The starting design is an antibody Fv set against a rhodanese-like domain-containing protein from a Gammaproteobacteria bacterium.

Target: MKYLLRNLLLIFGLIFSNHSLAEGSGKYLSPETVEGTESISLEQAKKMYAEGVTFIDVRSPRQYKKRHIAGAVHLYIKDAFTEQNLSKLGPKETALVIYCNGAHCSLSYKAAEKAVAWGYTNIKYYRDGFRAWRLDGNPLEYVMPK

Starting design: VH: QVQLVQSGAEVKKPGSSVKVSCKASGYTFSLYNIHWVRQAPGQGLEWMGWIFAGRGMTQYNEKFKGRVTITADKSTSTAYMELSSLRSEDTAVYYCARLSTRENYWGQGTTVTVSS VL: DIQMTQSPSSLSASVGDRVTITCKASQNVFHDAAWYQQKPGKAPKSLISSASTLASGVPSRFSGSGSGTDFTLTISSLQPEDFATYFCQQSYSPVLTFGQGTKVEIK

Predicted complex (target, then binder):
């Protein structure tokens, strides 16, 4: 009975279970929170960035190379975002900001869930992502192909 | 109220350096880029680079590679642009600016004249 | 670098005229284009951001349009205070670039 009530209270869990099928349009919205993380605003992300907190870009290689938050570590969710690669960034209590393109992108939510499952205790879920960062005029860089 | 106040006009000889200051007020200096943009007489605007004051992170226009240095002092909320090995074609008005897609703030400009 | 090419480089117009200035980017900049007005001896003033968003305090006779590579600034009825130089700018790239400017002069 407790498991059924928990599953029913998580109607968003059914939305998450259909996640890959619902990602195709601009109608998808990622969760506002991820259990075990701190959800942060653009303003909070900027303060953490100024303090030297590591930003992790979980987007595709093409998106990262085109442009990204300046100094962000690239760990694509589909391959390089692994427990082994996160461990290279410091111990499990290290503050890490995880982002993708914005509220319509599931990749940062999925990455944040994985990091929490791996025992990371100081994950910052930056849902508004790259688009909000760019539009505010914050530091960007890119890897220009010829 | 956001303000960017620049240092006064300068007259320089070829081969020397100039350092222009830009004092920011009315916002959290460490959280924004400051851009430097110059305008030669009768010419358009030319982007020189930016600094993010919070980390001292910079990016420069490759045209000025090796000649421009942009710095920031968080304790005084002041950005600096230094241009070395001055030439007559560096004669321009130099602006600092805080730029985003929603709000843009410009300093009043600093005239730098390079002449023999 | 992304080049921004304005047309025309100058124009002469009378008060009340409709003025159109175009700007072409050398690659897709989506909606990340802005327009500035500059009067002699003054810093540039923001008119339009994100291709079409009017800046605070800018009169409604100014409008911006376009996306991708082609952008337009329109002044629907030119006023005496609008004689100035106008610049487009892209902010899609971390390396900002400006158009060469369009001088609007009294006929």
């Amino acid at each position: 009975m407790k498991y059924l009530l928990r599953n029913l209270l998580l109607i968003f869990g059914l939305i998450f279970s259909n996640h890959s099928l619902a990602e195709g349009s601009g109608k998808y919205l990622s969760p506002e929170t991820v259990e075990g993380t701190e959800s942060i605003s653009l303003e909070q992300a900027k303060k953490m960035y100024a303090e030297g907190v590591t930003f992790i870009d979980v987007r595709s290689p093409r998106q990262y190379k085109k442009r990204h938050i300046a100094g962000a570590v690239h760990l694509y969710i589909k391959d390089a975002f692994t427990e082994q690669n996160l461990s290279k960034l410091g111990p499990k209590e290290t503050a890490l900001v995880i982002y993708c393109n914005g509220a319509h992108c599931s990749l940062s939510y999925k990455a944040a869930e994985k990091a929490v499952a791996w025992g990371y205790t100081n994950i910052k879920y930056y849902r508004d992502g790259f688009r909000a960062w760019r539009l505010d005029g914050n530091p960007l860089e890119y890897v220009m192909p010829k | 109220q956001v303000q960017l106040v620049q240092s006064g006009a300068e007259v320089k000889k070829p081969g020397s350096s100039v350092k222009v200051s830009c004092k920011a007020s009315g916002y959290t200096f460490s959280l924004y880029n400051i851009h430097w943009v110059r305008q030669a007489p009768g010419q358009g605007l030319e982007w020189m680079g930016w600094i993010f004051a919070g980390r001292g992170m910079t990016q420069y226009n490759e045209k000025f590679k090796g000649r421009v240095t942009i710095t920031a002092d968080k304790s005084t909320s002041t950005a600096y642009m230094e241009l070395s090995s001055l030439r007559s074609e560096d004669t321009a008005v130099y602006y600092c600016a805080r730029l985003s897609t929603r709000e843009n703030y410009w300093g009043q400009g600093t005239t730098v004249t390079v002449s023999s | 670098d992304i080049q921004m090419t304005q047309s025309p480089s100058s124009l002469s117009a009378s008060v009340g005229d409709r003025v159109t200035i175009t700007c072409k980017a050398s690659q897709n900049v989506f909606h990340d284009a802005a327009w500035y007005q500059q009067k002699p001896g003054k810093a540039p003033k923001s008119l339009i951001s994100s291709a079409s968003t009017l800046a605070s305090g800018v009169p409604s006779r100014f409008s911006g349009s376009g996306s991708g590579t082609d952008f337009t600034l329109t002044i629907s009825s030119l006023q005496p205070e609008d004689f100035a130089t106008y610049f487009c700018q892209q902010s899609y790239s971390p390396v900002l670039t400006f158009g060469q400017g369009t001088k609007v002069e009294i006929k």

All structures and binding changes here are computed, and none is checked by experiment. Binder residues are marked HC (heavy chain) or LC (light chain), unmarked residues are the target's, and numbering is sequential along each chain.

HC L31 rests on K46 and K47, while HC N33, HC W50 and HC F52 gather around P139. HC F52, HC R55 and HC M57 meet Y49. HC CDR3 covers L135 and D136, with a salt bridge from HC R102 to D136. LC D32 pairs with R67 and R134, LC Y92 lies against K66 and R67, and LC P94 sits on L140 through Y142.

Round 1. How does LC A55Q compare with the starting design in affinity?

Result: It is predicted to outperform it and becomes the current lead. Neither residue at this CDR2 position holds a stable target contact. Elsewhere, LC Y92 loses its hydrogen bond to K66 and LC P94 leaves L140, so the contacts do not explain the gain.

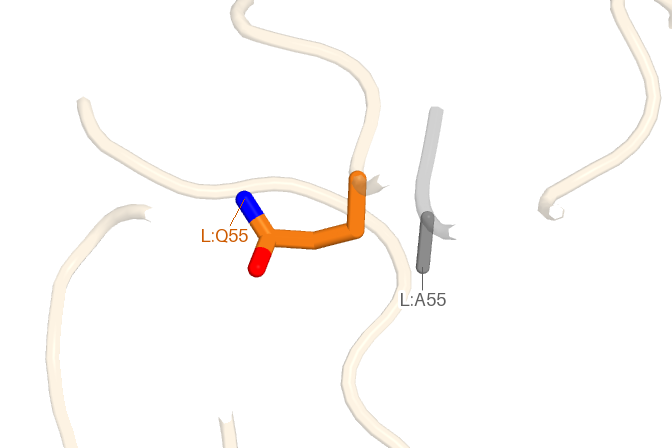
LC A55Q is shown with the old side chain gray and the new orange; target residues, blue in close-ups, are too distant to appear. The close-ups each come from a single predicted structure, whose polar contacts are dashed; the text counts only contacts that most of the models share.

Round 2. Claim: HC F52Y binds better than the current lead. Agree or disagree?

Result: Agree, it is predicted to bind better, and the edit is kept. Both rings lie against Y49, A50 and P139. Nearby, HC R55 leaves A50 and gains a hydrogen bond to the V53 backbone, so the added hydroxyl may help indirectly, by repositioning this CDR2 neighbour.

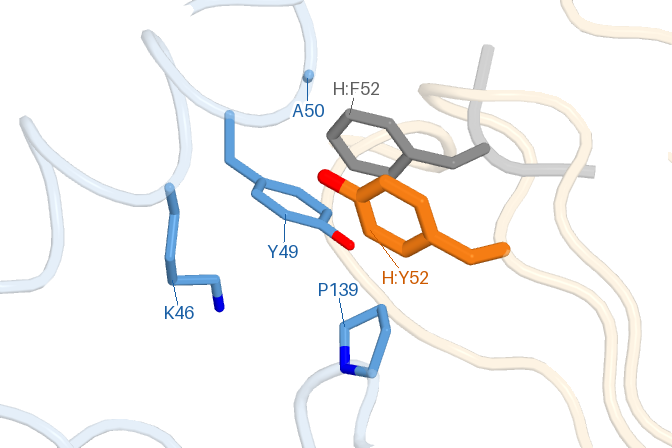
HC F52Y is shown with K46, Y49, A50 and P139.

Round 3. Following HC R55N, how does binding compare with the current lead?

Result: Predicted binding is worse, and the edit is dropped. Arginine hydrogen-bonds to the backbones of Y49 and V53 and lies along Y49 and G52. Asparagine keeps the Y49 bond and touches A50, but seems too short to reach V53. New hydrogen bonds from HC L31 and HC Y52 to K46 evidently do not compensate.

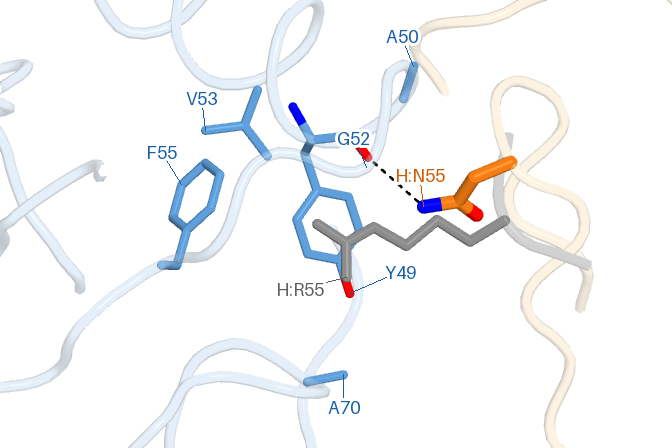
HC R55N is shown with Y49, A50, G52 and V53.

Round 4. Does HC S100N leave binding increased, decreased or unchanged?

Result: About unchanged in the prediction, so serine stays. In CDR3, asparagine still rests on D136 and adds hydrogen bonds to its backbone and side chain. Meanwhile HC N33 leaves P139 and HC Y52 leaves A50, which may cancel the benefit.

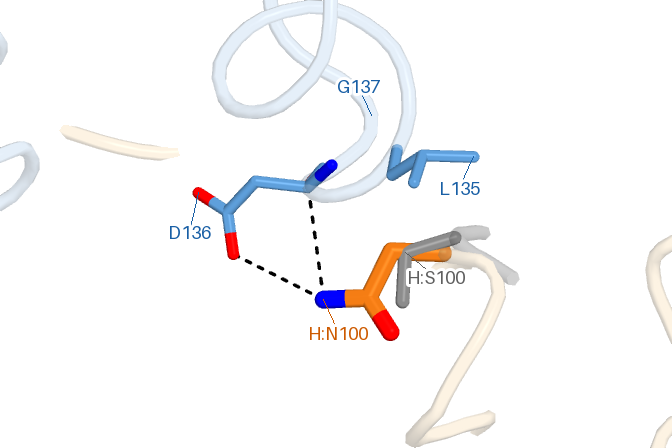
HC S100N is shown with L135, D136 and G137.

Round 5. How does the affinity of HC T101V compare with the current lead's?

Result: The predictions match closely, and threonine stays. Valine swaps the hydroxyl for a methyl, losing the side-chain hydrogen bond to the L135 backbone. The bond between the two backbones and the packing on L135 survive, suggesting the hydroxyl is dispensable.

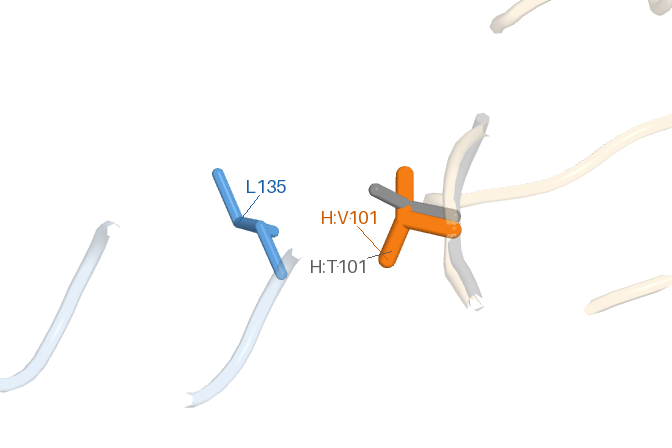
HC T101V is shown beside L135.

Round 6. Claim: LC H31Y is a better binder than the current lead. Agree or disagree?

Result: Disagree; it is computed to be about equal and is not adopted. Neither ring at this CDR1 position engages the target consistently.

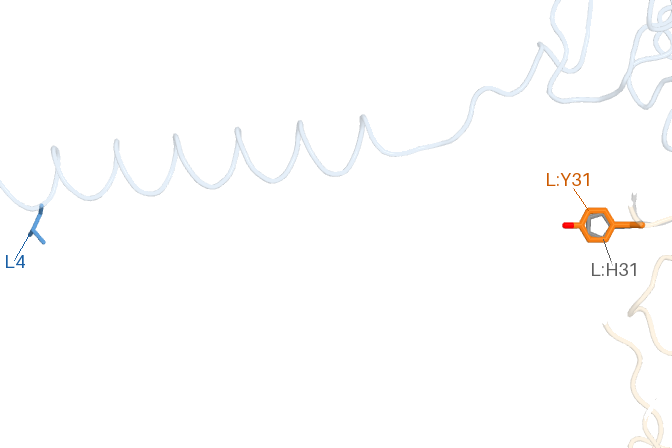
LC H31Y is shown with L4.

Round 7. After HC M57Q, how does the binder compare with the current lead?

Result: It is expected to bind worse, so methionine stays. Methionine nestles against Y49 and A70. Glutamine still touches Y49 and hydrogen-bonds to it and to the A70 backbone, while LC Y92 regains its K66 bond. These bonds may not repay the cost of stripping water from an amide.

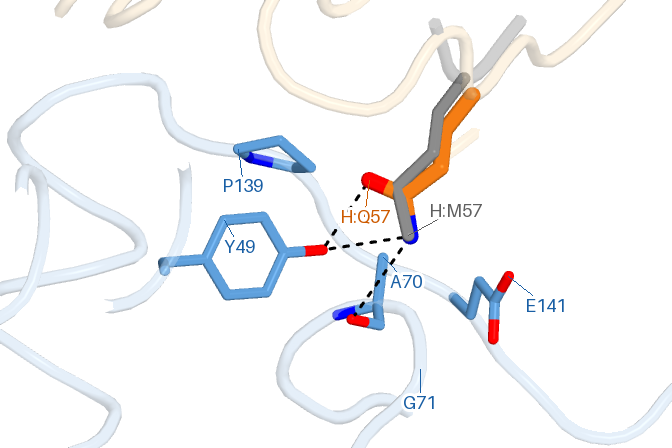
HC M57Q is shown with Y49, A70 and G71.

Round 8. Is binding increased, decreased or unchanged by HC R55Q?

Result: Decreased, by prediction, and arginine stays. Glutamine retains the Y49 backbone bond but loses the V53 bond and the packing on Y49 and G52. Though longer than asparagine, it apparently cannot replace arginine's reach and charged tip.

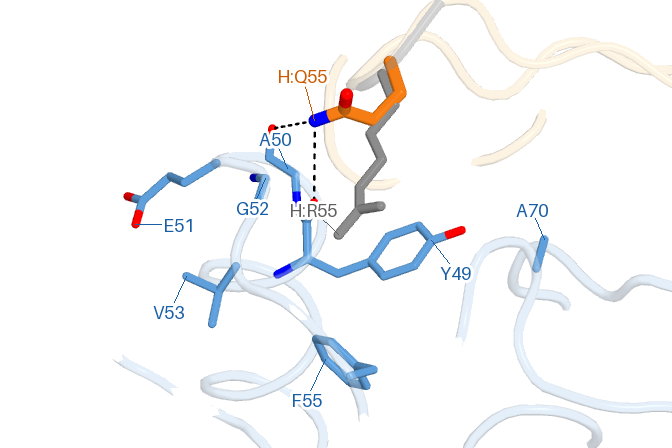
HC R55Q is shown with Y49, G52 and V53.

Round 9. Where does LC F30M stand against the current lead in affinity?

Result: It is modelled as a close match and set aside. Phenylalanine only grazes K66, and methionine only grazes R67, so this CDR1 position probably contributes little with either.

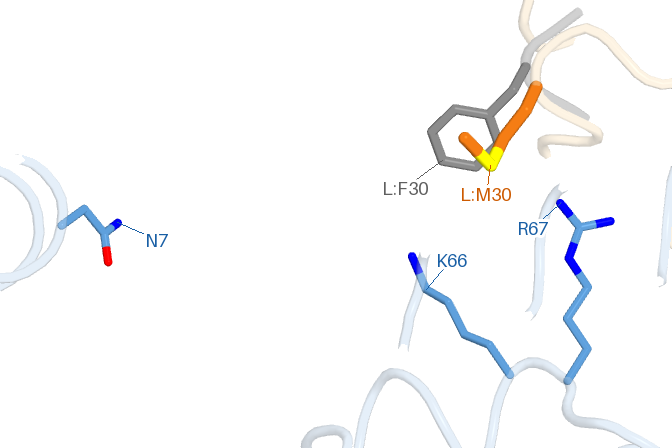
LC F30M is shown with N7, K66 and R67.

Round 10. Claim: HC Y32W improves on the current lead. Agree or disagree?

Result: Disagree; predicted binding is about equal, and tyrosine stays. From CDR1, tyrosine brushes K46 and D136, while tryptophan settles on D136. A larger ring may gain little against a small charged residue.

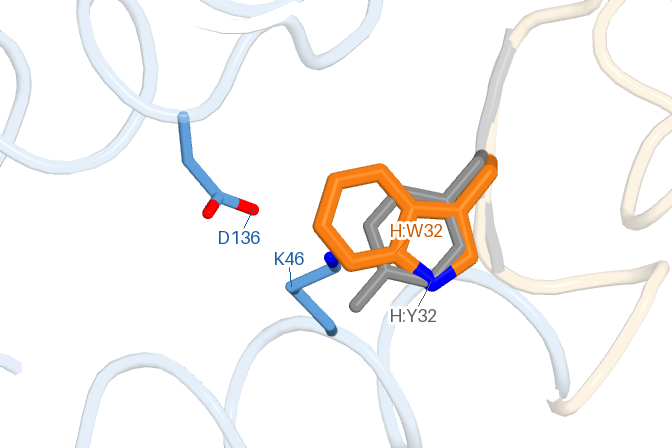
HC Y32W is shown with K46 and D136.

Round 11. Following HC R55S, how does the design bind relative to the current lead?

Result: It is predicted to bind far worse and is discarded. Serine keeps none of arginine's contacts with Y49, G52 or V53, and HC M57 also loses Y49. Both amides at least hold the Y49 backbone, which may explain their smaller losses.

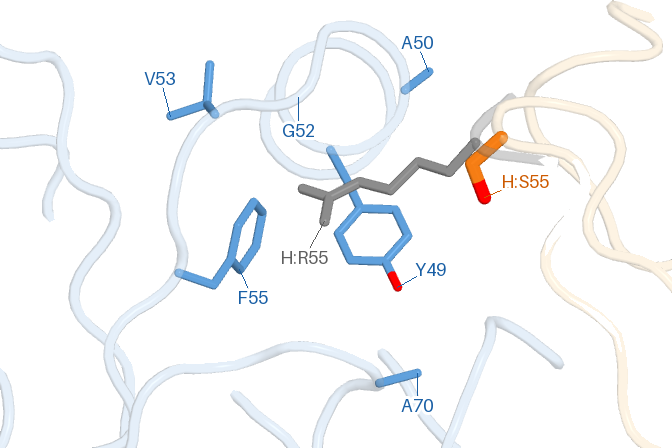
HC R55S is shown with Y49, G52, V53 and A70.

Round 12. How should the effect of HC T101S on binding be classified: increased, decreased or unchanged?

Result: Essentially unchanged as computed, so threonine stays. Serine preserves the hydrogen bonds and packing with L135, although HC Y52 slips off A50. Threonine's methyl, like its hydroxyl, seems individually dispensable.

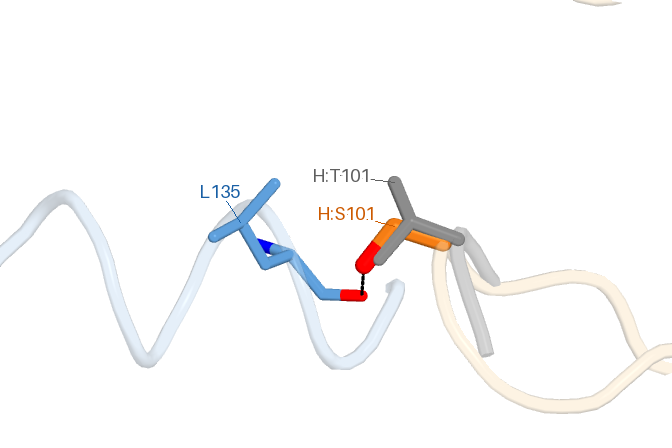
HC T101S is shown beside L135.

Round 13. How does HC Y52L compare with the current lead in affinity?

Result: It is predicted to fall far short and is dropped. Tyrosine spans Y49, A50 and P139. The leucine variant cannot be placed reliably, so its contacts are unknown. Since phenylalanine also fits here, a broad, flat ring probably matters.

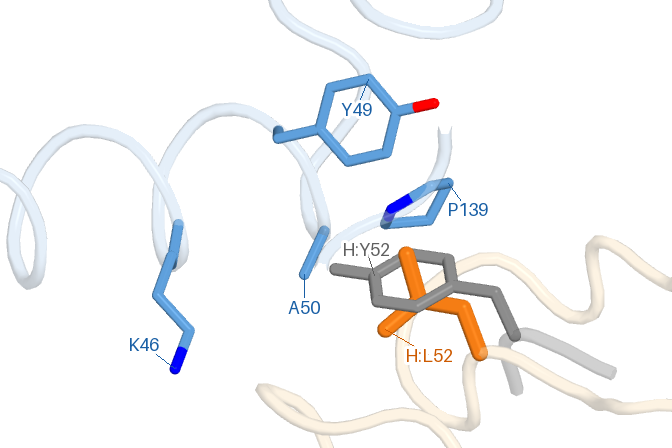
HC Y52L is shown with K46, Y49, A50 and P139.

Round 14. Claim: HC N33V + HC R102Y binds better than the current lead. Agree or disagree?

Result: Agree, modelled binding is better, and both edits are kept. At HC 33, valine retains asparagine's contact with P139 and adds N138. At HC 102, arginine by now only skims L135, whereas tyrosine rests against it. Better nonpolar packing is a plausible cause, but neither edit can be credited alone.

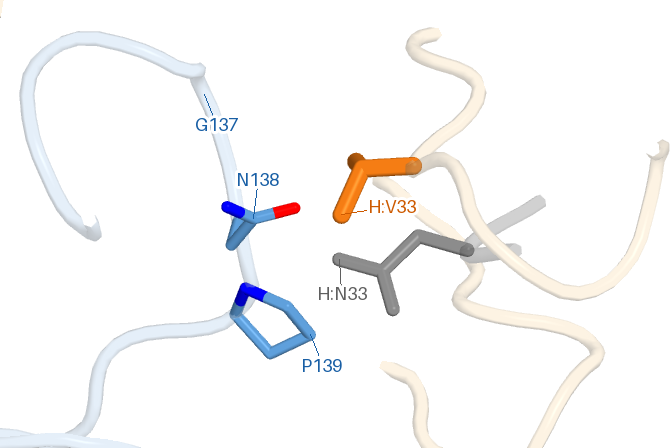
HC N33V is shown with G137, N138 and P139.

Round 15. After HC Y102F, how does binding compare with the current lead?

Result: It is predicted to be comparable, and tyrosine stays. Both rings lie on L135, suggesting that this contact does not need the hydroxyl.

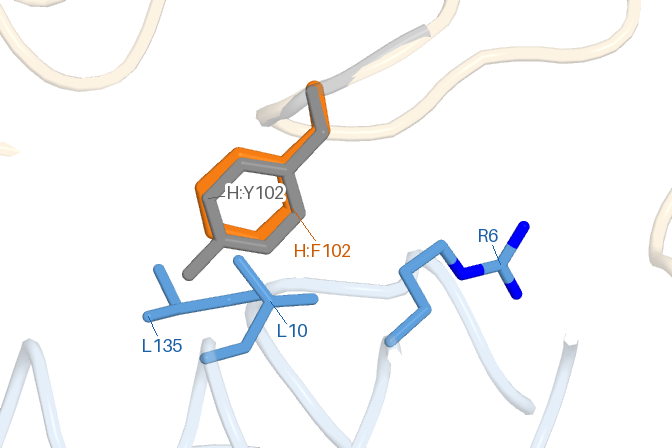
HC Y102F is shown with R6, L10 and L135.

Round 16. With HC G54L + LC S50D, is binding increased, decreased or unchanged?

Result: Greatly decreased in the prediction, and neither edit is kept. Leucine presses on A50, which glycine hardly reaches. Aspartate replaces serine's faint L135 contact with salt bridges to R131 and R134. However, HC R55 loses G52 and its bonds to the Y49 and V53 backbones. That disruption may outweigh the gains, though either edit could be responsible.

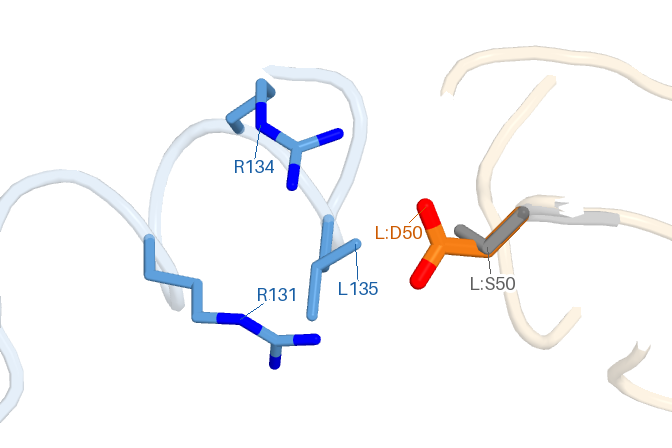
LC S50D is shown with R131, R134 and L135, the old binder overlaid on the new pose.

The best design overall carries LC A55Q + HC F52Y + HC N33V + HC R102Y. It is predicted to bind far better than the start, with a confidently modelled interface.

Final design: VH: QVQLVQSGAEVKKPGSSVKVSCKASGYTFSLYVIHWVRQAPGQGLEWMGWIYAGRGMTQYNEKFKGRVTITADKSTSTAYMELSSLRSEDTAVYYCARLSTYENYWGQGTTVTVSS VL: DIQMTQSPSSLSASVGDRVTITCKASQNVFHDAAWYQQKPGKAPKSLISSASTLQSGVPSRFSGSGSGTDFTLTISSLQPEDFATYFCQQSYSPVLTFGQGTKVEIK

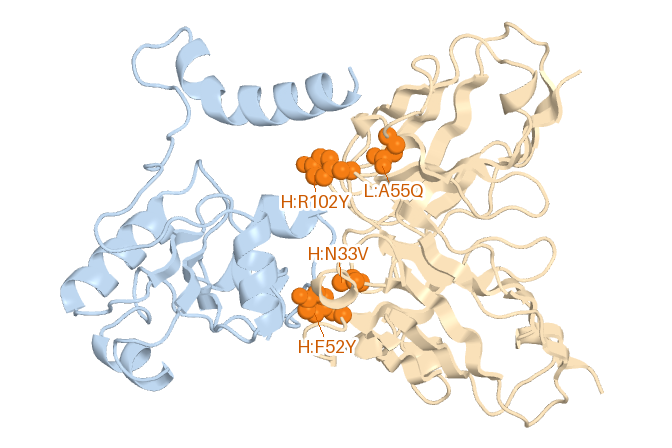
The final complex is shown with the target pale blue, the binder pale orange and the changed side chains as orange spheres.

Against this target, the predictions favor an interface built on HC CDR2: an aromatic ring, preferably tyrosine, at HC 52 against Y49 and P139; arginine at HC 55 reaching the Y49 and V53 backbones; and nonpolar methionine at HC 57 against Y49 and A70. They also favor valine at HC 33 together with an aromatic ring at HC 102, and, for unclear reasons, glutamine at LC 55. HC 101 holds L135 through its backbone and accepts threonine, serine or valine. The LC D32 salt bridges persist but are untested.

The predictions argue against shortening HC R55, removing the ring at HC 52, putting an amide at HC 57, or combining HC G54L + LC S50D. Added hydrogen bonds and salt bridges bring no predicted gain in the rounds where they displace HC R55 from the target backbone or replace the packing of HC M57.